# Mutating a minibinder against the ribosomal silencing factor RsfS

Target, bacterial RsfS: MTPKKLARTAGNLALEKNGFDVFLLDIRKLSDMANYFVICSGSVDIHIKAIADNIIEGLKKKDVRAWHIEGYKNLQWVLLDYVSVVVHIFQPQIRSYYSLEKLWGDAPLEKLG

Starting binder, 69 residues: MMSRKERIEERIKRIFEIADYAKEIEDGPPRATEMLYKMLMKQLSPEEREEFKPELEELLEAVEELMKR

The two are predicted to dock like this:
């Protein structure tokens, strides 16, 4: 699976569980390892868990496994590291505060949906 | 429109704030901080790395401390 197809698959899996404001940020010019960030929101901790679990399970069915997972215990900012693609699942307040897509606003940004 | 220098300053500040979040939350994502630091460093010219050297060294120390946990 190509990095772009992986990013789109992860974004669509987030949408399946009502993840919102799902964006793909092309970081190929900014990173030597990762090609894309997938950035999305869940409303509360149980919603973020449902989004994260659907991505993890959906990609596992395609024989793609996360290298590293962070933030899964507190569910405020969950990071799923698939090496070429890094998925960020935020509560809305935390997403708005850190604004990763705005911080790197000169990188190509695409809304999935 | 922000200047290049202003964008660098804002990225440094924001990565510090993300590092503080990762430290304060206990299960915050230290790899987010490391990734953003490496992305910043890849963009900087040698002249810009020298201009912001004290801030970048302090940020690297924060990143390394998080990654040891």
């Amino acid at each position: 699976m190509t990095p772009k197809k992986l990013a789109r698959t992860a974004g669509n899996l987030a949408l399946e569980k009502n993840g919102f404001d799902v964006f793909l940020l092309d970081i190929r010019k900014l990173s030597d390892m990762a090609n894309y960030f997938v950035i999305c929101s869940g409303s509360v901790d149980i919603h973020i868990k449902a989004i994260a679990d659907n991505i993890i399970e959906g990609l596992k069915k395609k024989d793609v496994r996360a290298w590293h997972i962070e933030g899964y215990k507190n569910l405020q900012w969950v990071l799923l590291d698939y090496v070429s693609v890094v998925v960020h699942i935020f509560q809305p307040q935390i997403r708005s505060y850190y604004s990763l897509e705005k911080l790197w606003g000169d990188a190509p940004l695409e809304k999935l949906g | 429109m922000m200047s290049r220098k202003e964008r660098i300053e804002e990225r440094i500040k924001r990565i510090f704030e993300i590092a503080d979040y990762a430290k304060e939350i206990e299960d915050g994502p230290p790899r987010a901080t490391e990734m953003l630091y490496k992305m910043l460093m890849k963009q900087l010219s040698p002249e810009e790395r020298e201009e912001f050297k004290p801030e970048l060294e302090e940020l690297l120390e924060a990143v390394e401390e998080l990654m040891k946990r």

The site combined a hydrophobic surface with polar edges. Binder helix 1 lay against target Y98, L103 and W104, the following loop met target E70 to K73, and helix 2 ran from target W77 toward the target's K29 to D32 loop.

All structures and binding effects here were computed by structure prediction, not measured. Each round mutated the best design so far, called the reference. Residues belong to the binder unless marked as the target's.

## Both helices and the connecting loop

Round 1, R14->E + Y21->F + K42->A, underperformed the starting design in silico. E14 lost arginine's hydrogen bond to the target Y97 backbone, A42 gave up the salt bridge to target D32, and F21 moved from target W77 and Y98 to target I94. R11 also lost its salt bridge to target D106.

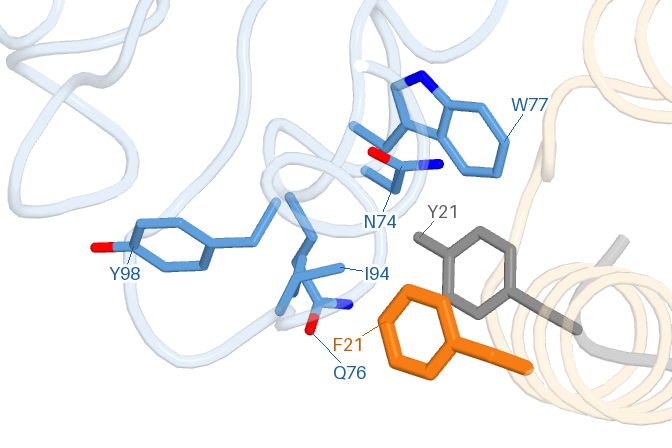
Y21->F beside target W77, I94 and Y98, with the old side chain gray, the new one orange and target residues blue. Here and below, any dashes link polar atoms that lie close in one sampled model; the text follows the consensus of the predictions, so the two can differ.

In round 2, R14->H + E17->Q + D27->E gave a poorer predicted binder. H14 kept arginine's contacts and Q17 stayed peripheral, but E27 lost the hydrogen bonds to the backbone of target G71 and K73. The extra methylene probably spoiled a close fit between the loops.

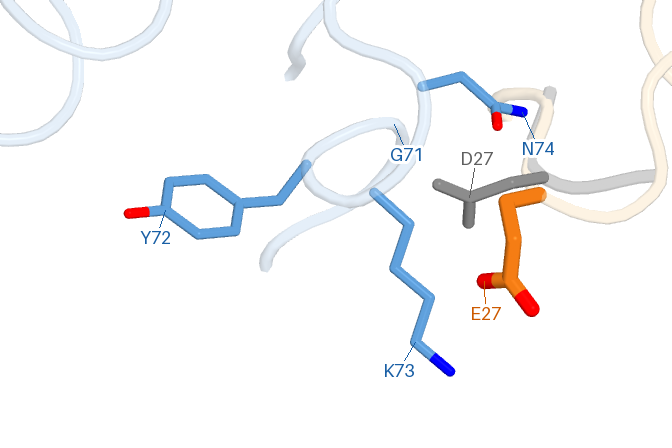
D27->E beside target G71, Y72, K73 and N74.

R14->L + M39->Y, in round 3, underperformed by a wide margin in silico. L14 kept the nonpolar contacts but not the hydrogen bond, while Y39 lost target I27 and F37. A rigid ring may fit this hydrophobic patch less well than flexible methionine.

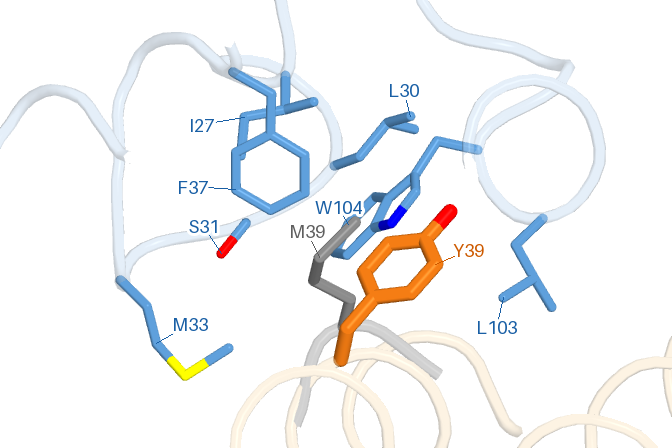
M39->Y among target I27, L30, F37 and W104.

Round 4 combined R14->M + P29->W, which outperformed the start in silico and became the reference. M14 still lay against target Y98 and L103, so arginine's hydrogen bond appeared dispensable. W29 left target L79 but bonded to the target W77 backbone, and E17 gained a hydrogen bond to target Y97. Neither mutation was tested alone.

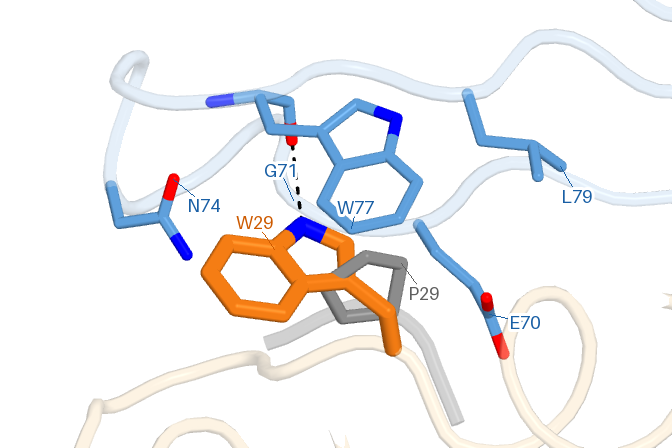
P29->W near target E70, W77 and L79.

Round 5, W29->P + M35->I, was a poorer predicted binder. Proline lost the bond to the target W77 backbone, and neighboring loop contacts with target K73, N74 and Q76 disappeared. I35 touched target F37 and V86 as methionine had, although its branched shape could also have mattered.

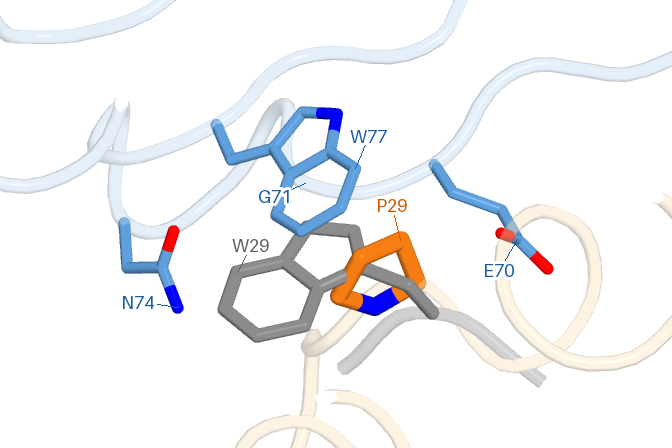
W29->P near target E70, G71, N74 and W77.

## The helical faces and their edges

With E10->Y + Q43->N, round 6 outperformed the reference in silico and replaced it. Where glutamate had only grazed target L103, Y10 rested against target K102 and L103, plausibly covering more nonpolar surface. The shorter amide of N43 added a hydrogen bond to the target L30 backbone. Either could have contributed.

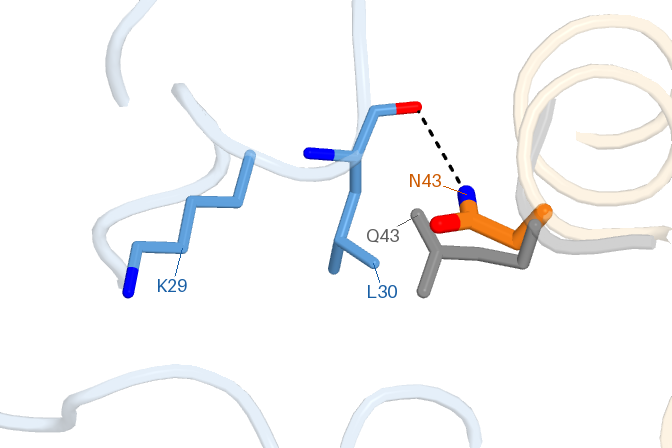
Q43->N beside target K29 and L30.

Round 7 tried R11->M + M14->Y, a far poorer predicted binder. M11 still touched target L103 and W104 but could not reproduce the salt bridge to target D106 or the bond to the target L103 backbone. Y14 left target Y97, Y98 and L103 and merely brushed target S99.

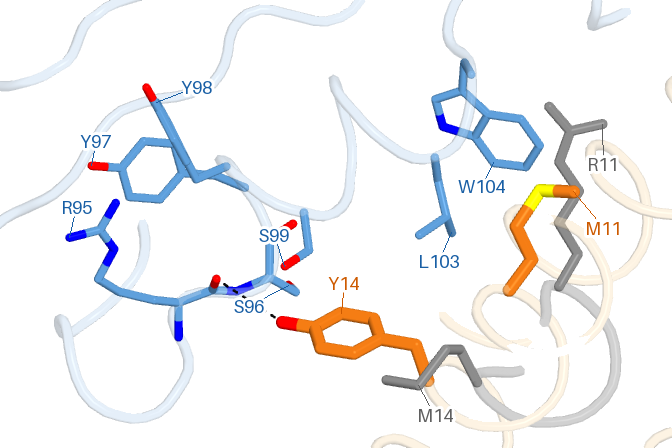
R11->M + M14->Y near target Y97, Y98, S99, L103 and W104.

In round 8, M1->S + Y21->F + E34->Y made a better predicted binder and were carried forward. F21 traded a hydrogen bond to target Q76 for contact with target I94, keeping target Y98. Y34 reached target M33, as did M35 and K38, and R31 gained a salt bridge to target D81. S1 stayed off the interface. The presence of F21 suggested that its companions had caused the round 1 loss, though the background differed.

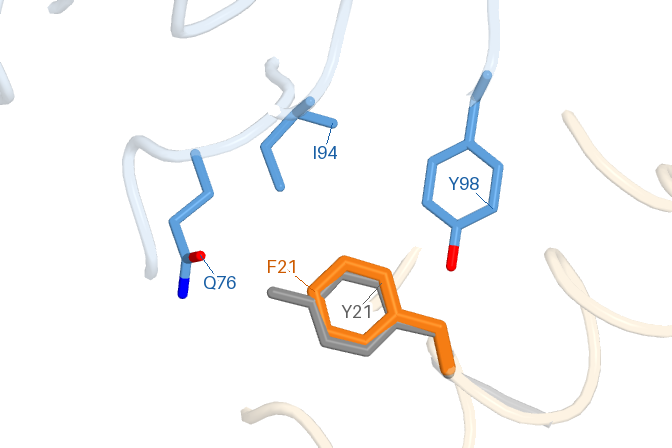
Y21->F beside target Q76, I94 and Y98.

P30->G + M35->I underperformed in silico in round 9. G30 lost contact with target E70, and I35 exchanged target V86 for target F37. Isoleucine had now appeared in two losing designs, hinting that an unbranched chain suited position 35 better.

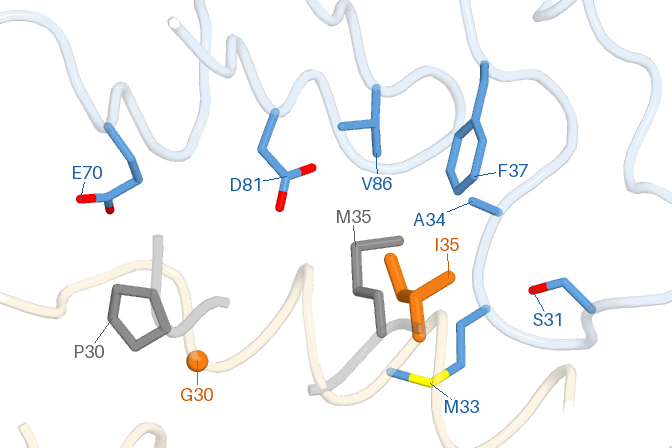
P30->G + M35->I with target M33, F37, E70 and V86.

Round 10, R31->G + E64->D, roughly matched the reference in silico and was not kept. G31 preserved the backbone hydrogen bond to target E70 but shed arginine's contacts, including the salt bridge to target D81. Helix 2 contacts with target M33 also vanished, so these interactions seemed to matter little. Position 64 did not engage the target.

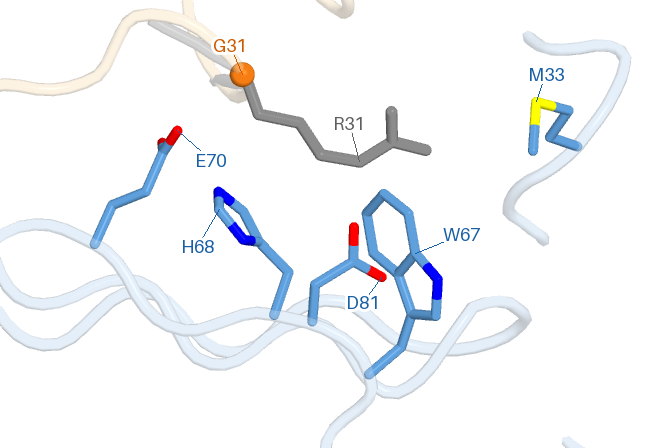
R31->G near target W67, H68, E70 and D81.

Round 11 introduced Y10->T + R11->L + K42->R and underperformed heavily in silico. T10 lost target K102, whereas R42 retained the salt bridge to target D32. L11, like methionine earlier, kept the nonpolar contacts and lost the polar ones, making the missing R11 guanidinium a likely cause.

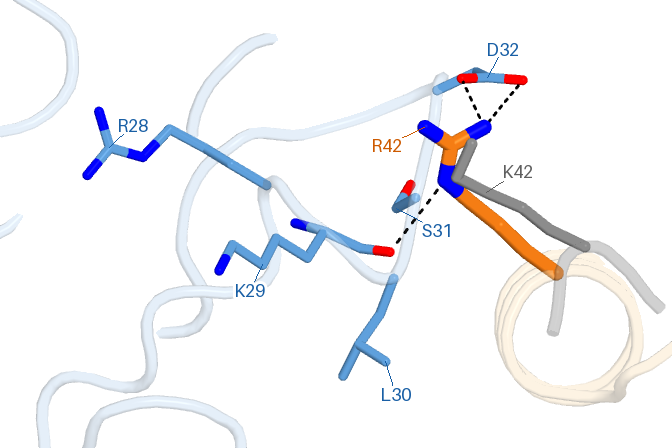
K42->R beside target K29, L30, S31 and D32.

## Around the loop and the start of helix 2

D27->Q + A32->S yielded a poorer predicted binder in round 12. S32 added a hydrogen bond to target E70 and contact with target L79, but Q27 lost the hydrogen-bond network along target G71 to N74. As in round 2, a longer side chain seemed unable to replace aspartate.

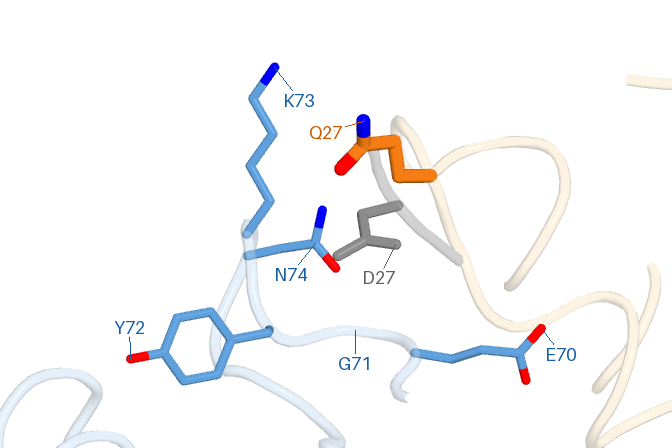
D27->Q beside target G71, Y72, K73 and N74.

Round 13, I18->V + P30->K + A32->L, was a much poorer predicted binder. V18 lost target Y98, and K30 lost target E70. L32 reached target F37, W77, L79 and H88, but the whole binder shifted and R11 lost its salt bridge. Leucine may have acted as a wedge where only a small residue fitted.

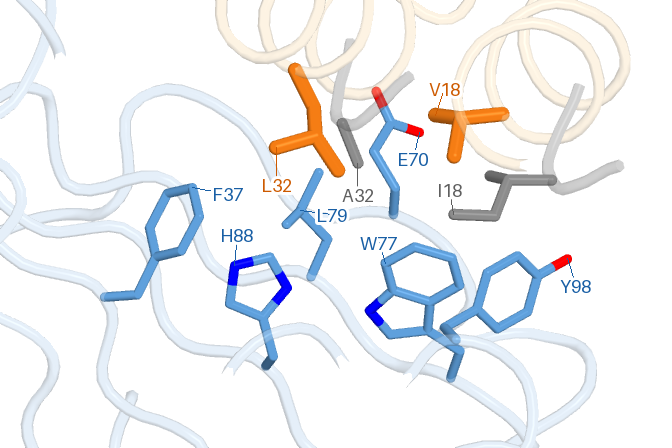
I18->V + A32->L among target F37, W77, L79, H88 and Y98.

In round 14, M14->I + R31->S performed about level in silico, leaving the reference unchanged. I14 held target Y98 and L103 but not target Y97. S31 lost the salt bridge and instead hydrogen-bonded to target H68 and E70, again suggesting a tolerant position.

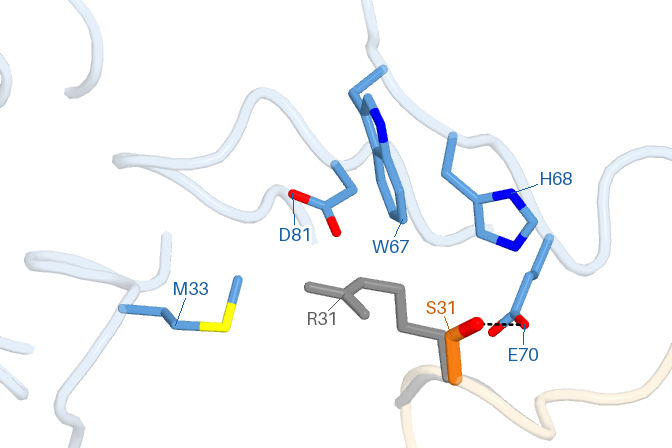
R31->S near target H68, E70 and D81.

Round 15 paired W29->P + P30->G, outperformed the reference in silico and was adopted. P29 kept contact with target W77, while G30 formed a backbone hydrogen bond to target E70, plausibly through the amide hydrogen that proline lacks. F21, E26 and D27 also gained contacts. Each mutation had previously lost alongside M35->I, so either isoleucine had been responsible or these neighbors needed to change together.

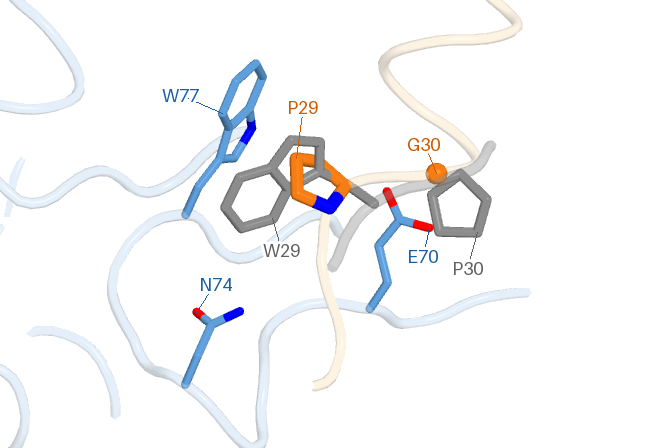
W29->P + P30->G beside target E70, N74 and W77.

P29->Y + Y34->E, in round 16, underperformed in silico. Y29 bonded to the target W77 backbone, as tryptophan once had, but F21, I25 and E26 lost contacts, and E34 let go of target M33. Since losing target M33 had been tolerated in rounds 10 and 14, a disturbed loop or the new negative charge may have mattered more.

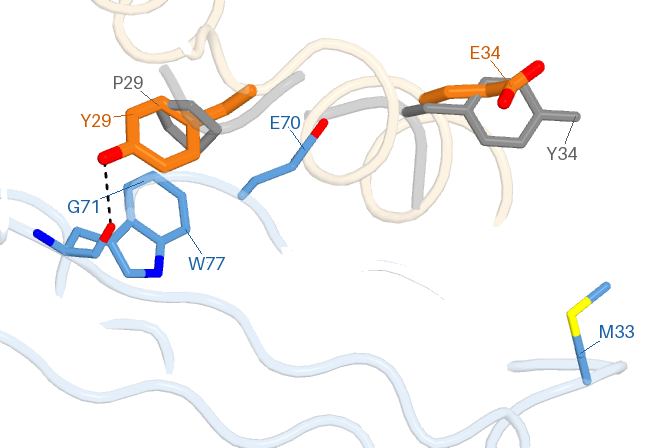
P29->Y + Y34->E with target M33, E70, G71 and W77.

Round 17, G28->V + L40->M, produced a far poorer predicted binder. Both positions made only glancing contact before and after, which explained little. F21 lost target W77 and I25 lost target N74 and Q76, so valine may have distorted a turn that depended on glycine's flexibility.

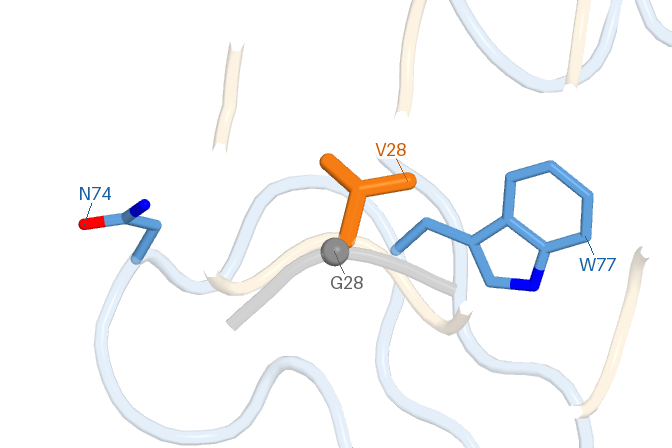
G28->V near target N74 and W77.

## The whole interface

The best design came from round 15 and was a far better predicted binder than the start. It carried M1->S + E10->Y + R14->M + Y21->F + P30->G + E34->Y + Q43->N.

Final sequence: SMSRKERIEYRIKMIFEIADFAKEIEDGPGRATYMLYKMLMKNLSPEEREEFKPELEELLEAVEELMKR

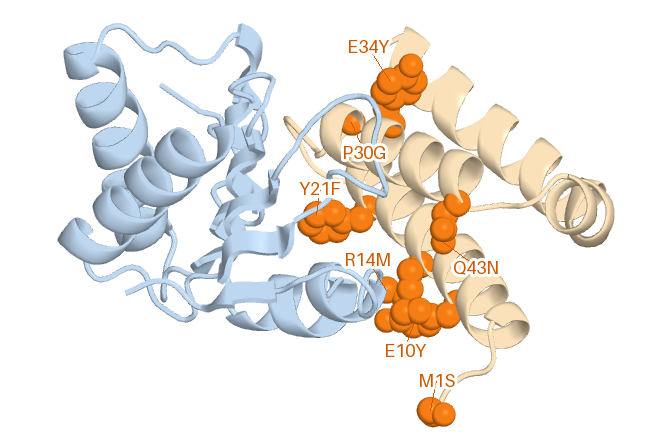
The final complex, with the target pale blue, the binder pale orange and side chains that differ from the start as orange spheres.

Because mutations came in groups, preferences at single positions remained inferences. On helix 1, the predictions favored R11 for pairing with target D106 and the target L103 backbone. Around it, they favored aromatic or aliphatic residues (Y10, M14, I18 and F21) covering target L103, Y98, W77 and I94.

In and just after the loop, they favored short D27 against the target G71 to N74 backbone, then G28, P29 and G30, with the backbone of positions 30 to 32 bonding to target E70. Along helix 2, they favored small A32, flexible M35 and M39 on the hydrophobic surface, and a positive residue at 42 facing target D32. The side chain at 31 appeared to matter little.

The predictions argued against nonpolar replacements for R11, glutamate or tyrosine at 14, longer side chains at 27, branching at 28 or 35, and added bulk at 32 or 39.